Scientist: The target is a GIY-YIG nuclease family protein from Alphaproteobacteria, possibly a single domain, and the binder is a nanobody.

Target sequence: MRTYFVYILASQPHGTLYVGVTNDLLSRVEAHRNGEGSKFTSRYNVGLLVHYELFTDIEQAIQREKSLKRYRRDWKINLIERENPNWQDLYPKLRALPGNASDAPGAGLGPRDKPEDDNG

Starting nanobody: QLQLVESGGGLVQPGGSLRLSCEASGFTVSNFSMGWYRQAPGKQRELVAFIKFLGSTNYADSVKGRFTISRDNAKNTVYLQMNSLRPEDTAIYYCAALVVARGGAYYYWGKGTPVTVSS

Where is the site?

Colleague: It spans target strand residues F5, Y52 and L54, helix residues including E30, E83, L90 and L94, and nearby loops. Numbering runs sequentially along each chain, with no antibody scheme. All structures and binding effects here are computed, not measured.

Scientist: Is the mutant with K52F and L54H, both in CDR2, predicted to bind worse than the start?

Colleague: Yes, worse. Binder K52 forms a salt bridge with target E83 and a hydrogen bond to the target Y52 backbone, while binder L54 rests against E83, N84 and L90. The mutant has no reliable pose, so neither swap can be singled out. The start remains our working design.

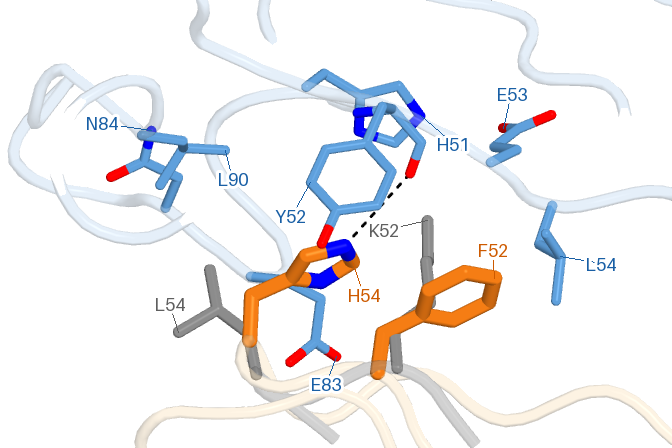
K52F and L54H near target Y52, E83 and L90, with old side chains gray, new ones orange and target residues blue. Here and below, any dashes link polar atoms that lie close in one sampled model; only those that persist from model to model count as bonds in the text.

Scientist: Does F32Y in CDR1, with K52R, push predicted affinity up or down?

Colleague: Down. Binder F32 lies against target L97 and P98. Tyrosine adds a hydroxyl, and arginine keeps the charge on a bulkier group, but the mutant cannot be placed confidently, leaving the cause open.

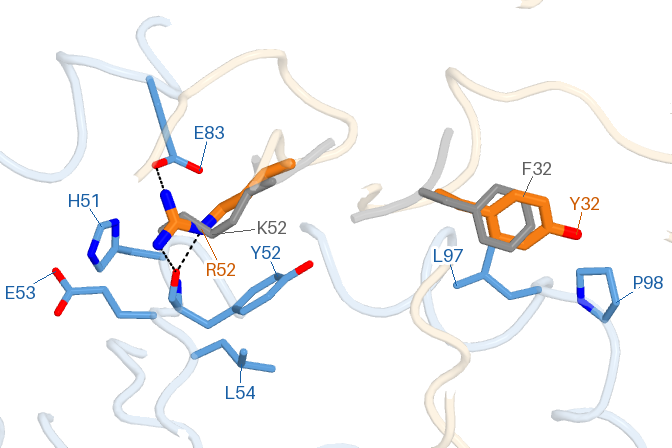
F32Y and K52R near target Y52, E83, L97 and P98.

Scientist: Rate L98F with R102N, in CDR3: helps, hurts, or neutral?

Colleague: Hurts, by prediction. A larger ring replaces the leucine touching target L54, and neutral asparagine cannot keep R102's salt bridge to target E30. Either could matter; no dependable pose emerges.

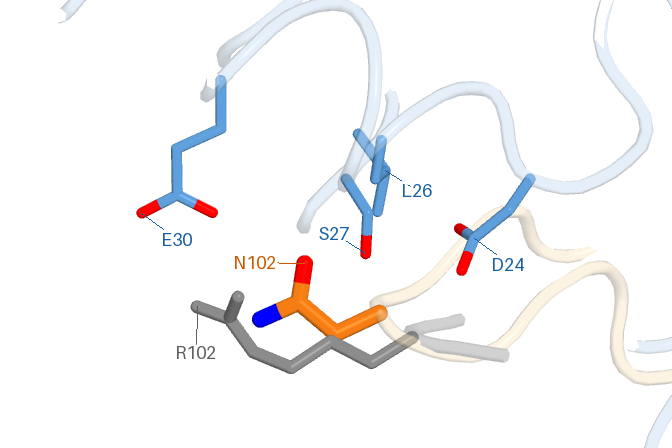
R102N near target D24 and E30.

Scientist: Is the CDR3 mutant Y108W expected to bind more tightly or more loosely?

Colleague: Neither; about as well. The tyrosine only grazes target L109, and tryptophan finds no steady partner, so the extra surface seems unused. Y108 stays.

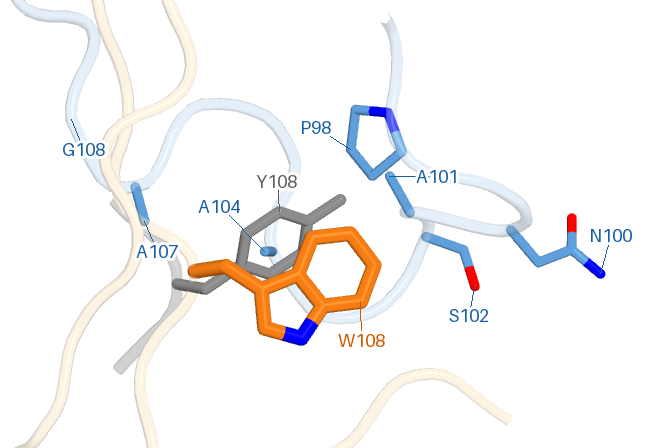
Y108W near target P98, N100 and G108.

Scientist: Is R102G alone predicted to bind worse?

Colleague: Yes, worse, with no trustworthy pose. Both swaps at binder 102 remove the charge facing target E30, suggesting that the salt bridge matters, although glycine may also loosen the loop.

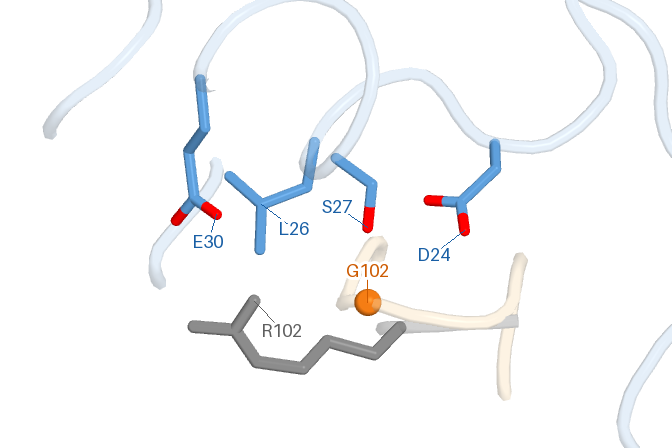
R102G near target L26 and E30.

Scientist: Do L54I in CDR2 and V100I in CDR3 move computed affinity up or down?

Colleague: Up, and both enter the working design. Binder I54 keeps target L90 but leaves E83 and N84, while I100 meets target F5 and L94 as valine does. Binder F53 gains target L94, though S56 loses its hydrogen bond to target E83. A snugger hydrophobic fit is plausible, but the swaps cannot be credited separately.

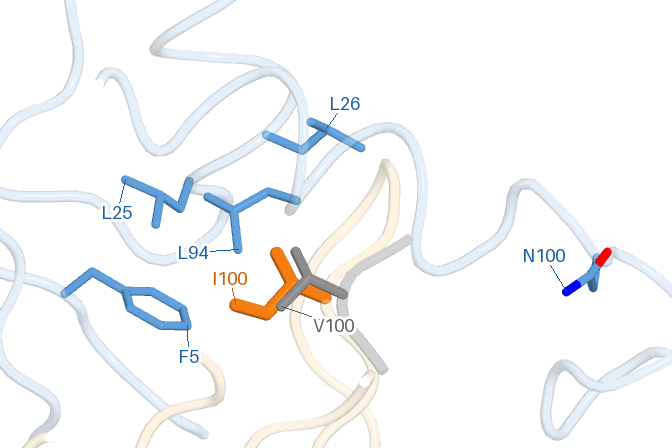
V100I near target F5, L25 and L94.

Scientist: How does G104R in CDR3 rate?

Colleague: It hurts predicted binding badly. The glycine just brushes target N23 and D24, and the mutant has no convincing pose. Arginine may fit poorly here or disturb the loop.

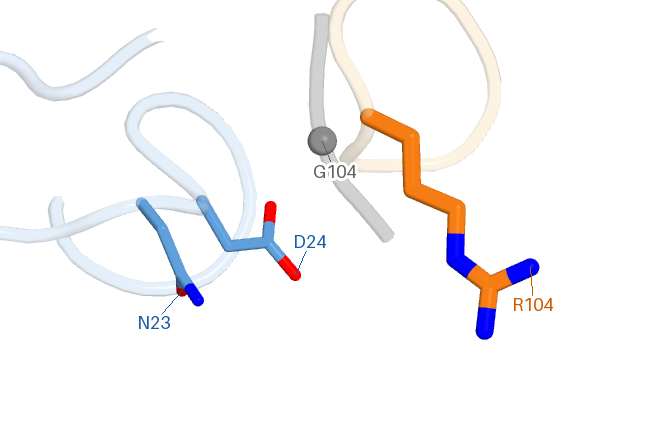
G104R laid onto the earlier design's pose, near target N23 and D24.

Scientist: Does Y107H, also in CDR3, make modelled binding tighter or looser?

Colleague: Tighter, so it is kept. Histidine still touches target M1 but hydrogen-bonds to D113 instead of T3. The pose shifts, binder N31 reaches target L97, and S56 regains its bond to target E83, so the benefit may be spread across the interface.

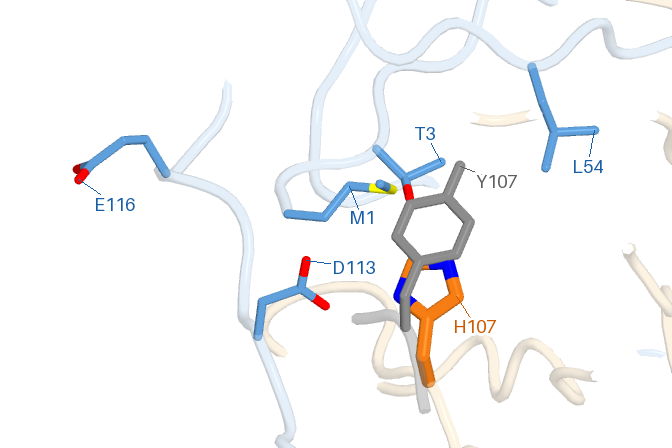
Y107H near target M1, T3 and D113.

Scientist: Is the CDR1 mutant with F32Y and S33D predicted to be worse than the working design?

Colleague: No, it's better, and both carry forward. Binder 32 moves from target P98 to L97. D33 keeps serine's hydrogen bond to target Y52 and now also presses against it. As the pose shifts, binder I100 gains target L25 and Y52. Carboxylate is a good acceptor for a tyrosine hydroxyl, which may contribute.

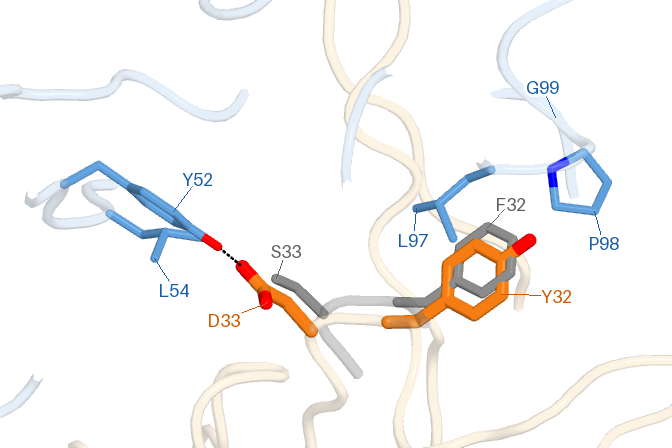
F32Y and S33D near target Y52, L97 and P98.

Scientist: Does D33N send expected affinity up or down?

Colleague: Down, so D33 stays. Asparagine keeps the hydrogen bond to target Y52 but loses the packing, and binder Y32 slips from target L97 to P98. Since the side chains are similar in size, this single swap suggests that the carboxylate itself matters.

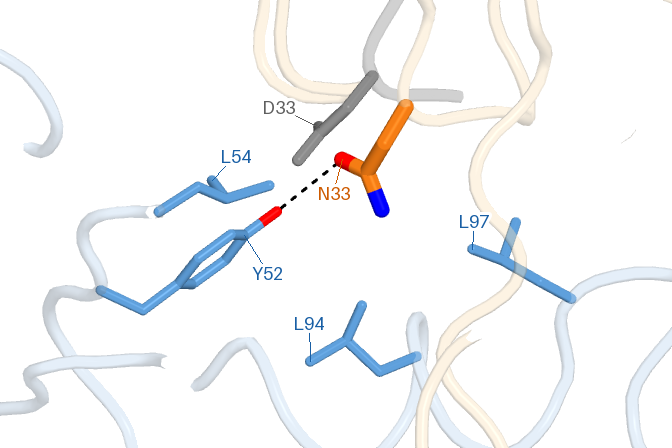
D33N near target Y52 and L97.

Scientist: Rate K52T: helps, hurts, or neutral?

Colleague: Helps, in the prediction, and it joins the working design. Threonine still touches target Y52 but gives up the backbone hydrogen bond and the E83 salt bridge. The pose shifts, bringing binder framework L47 against target L54 and T56, with a backbone hydrogen bond to T56. A short side chain may let the framework settle closer, outweighing those losses.

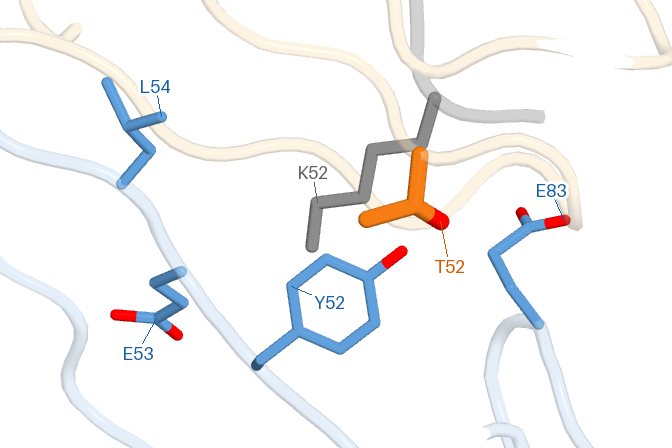
K52T near target Y52, L54 and E83.

Scientist: With I54L and N58I in CDR2, is predicted binding tighter or looser?

Colleague: Far looser. Binder 54 touches target N84 and L90 either way. N58, however, lies against target E53 and hydrogen-bonds to the target L54 backbone, which isoleucine's side chain cannot do. Binder L47 also loses its contacts. That points toward N58I, without isolating it.

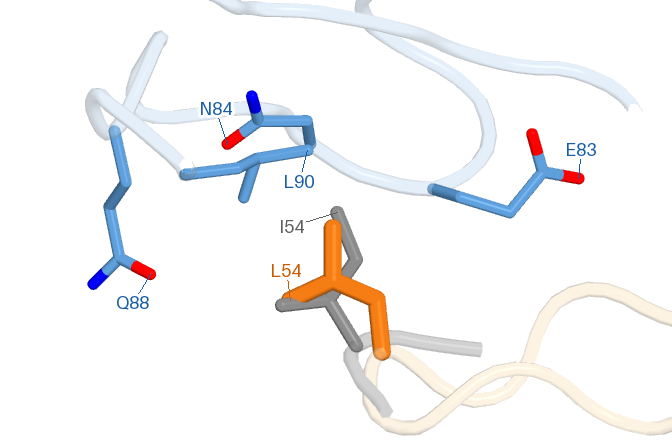
I54L near target N84 and L90.

Scientist: Is T52H, with Y106F in CDR3, computed to bind worse?

Colleague: Yes, far worse. Histidine restores the bond to the target Y52 backbone, yet binder L47 loses target T56, and F50 loses target Y52. Phenylalanine drops Y106's contact with target K114. Bulk at 52, the missing hydroxyl at 106, or both could be responsible.

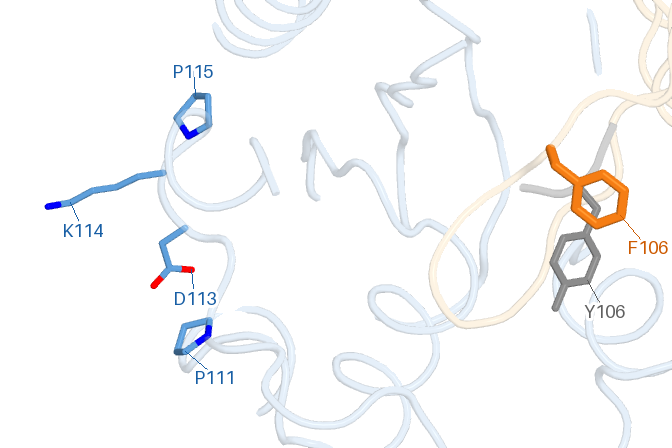
Y106F near target D113 and K114.

Scientist: Does F53L in CDR2 push modelled affinity up or down?

Colleague: Sharply down. The ring spans target L90, K93 and L94, whereas leucine reaches only K93. Framework contacts with target T56 and Q60 also go. Leucine is hydrophobic too, but apparently too small to cover this helix face.

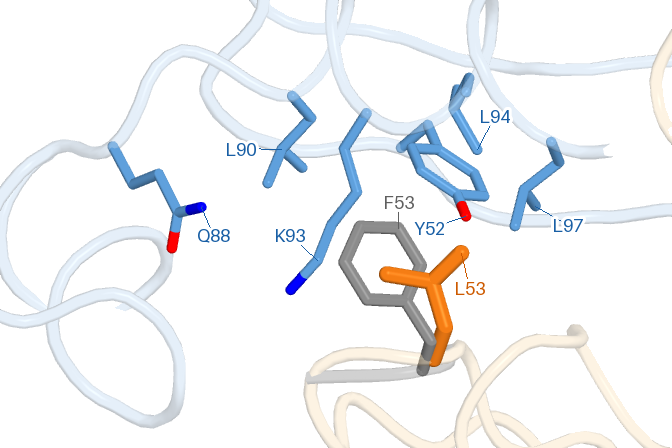
F53L near target L90, K93 and L94.

Scientist: Rate G104H: helps, hurts, or neutral?

Colleague: Neutral, by prediction, so glycine stays. Where glycine only skims the target, histidine contacts N119, but binder V99 loses target L97 and I100 loses target Y52. These may cancel. Arginine's problem therefore seems more specific than simply replacing glycine.

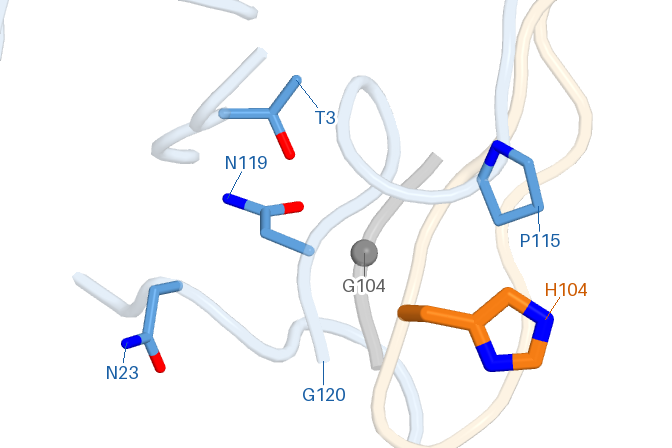
G104H near target P115 and N119.

Scientist: Is the CDR2 mutant S56G expected to bind more tightly or more loosely?

Colleague: More loosely. Serine sits against target E83, which glycine hardly reaches. Contacts with target L109 and a hydrogen bond to Q60 disappear too, so serine may help steady the pose.

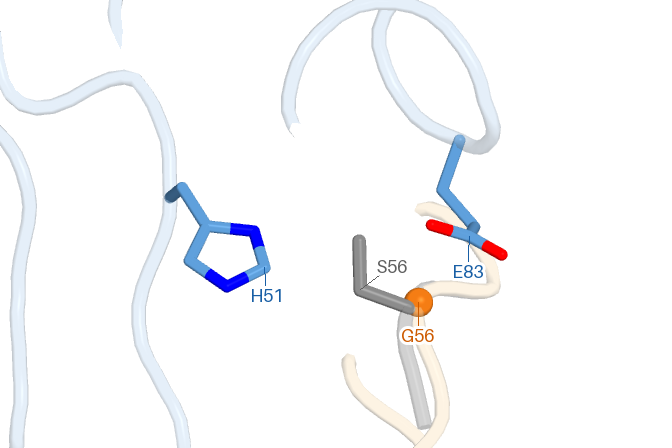
S56G near target H51 and E83.

Scientist: Which design comes out best?

Colleague: The one carrying F32Y, S33D, K52T, L54I, V100I and Y107H. It is predicted to bind far better than the start, with a confidently modelled interface.

Final sequence: QLQLVESGGGLVQPGGSLRLSCEASGFTVSNYDMGWYRQAPGKQRELVAFITFIGSTNYADSVKGRFTISRDNAKNTVYLQMNSLRPEDTAIYYCAALVIARGGAYHYWGKGTPVTVSS

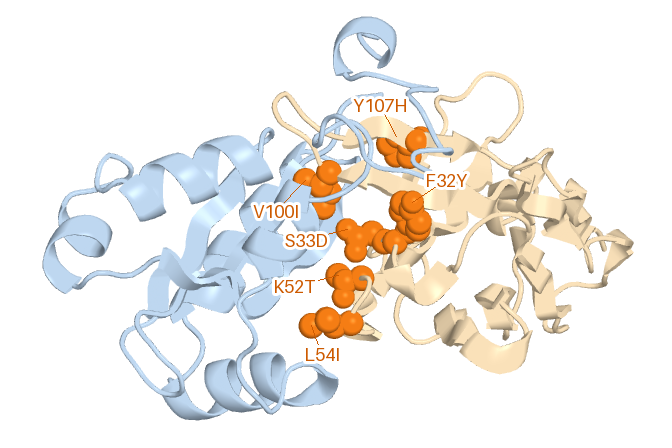
The final complex, with the target pale blue, the binder pale orange and side chains that differ from the start as orange spheres.

Scientist: What does this target want from a binder?

Colleague: The predictions favor hydrophobic cover for target F5, L90 and L94: an aromatic ring at binder 53, and isoleucines at 54 and 100, which are supported as a pair. Around target Y52, they favor aspartate at binder 33 and compact threonine at 52. They also favor binder R102 facing target E30, S56 against target E83, and probably N58 bonding to the target backbone. Histidine is preferred at 107, though it has no steady contact in the final model.

They argue against leucine at binder 53, asparagine at 33, glycine at 56, arginine at 104 and losing the charge at 102. Bulky replacements at 52 also look unfavorable, though each appears only alongside another swap.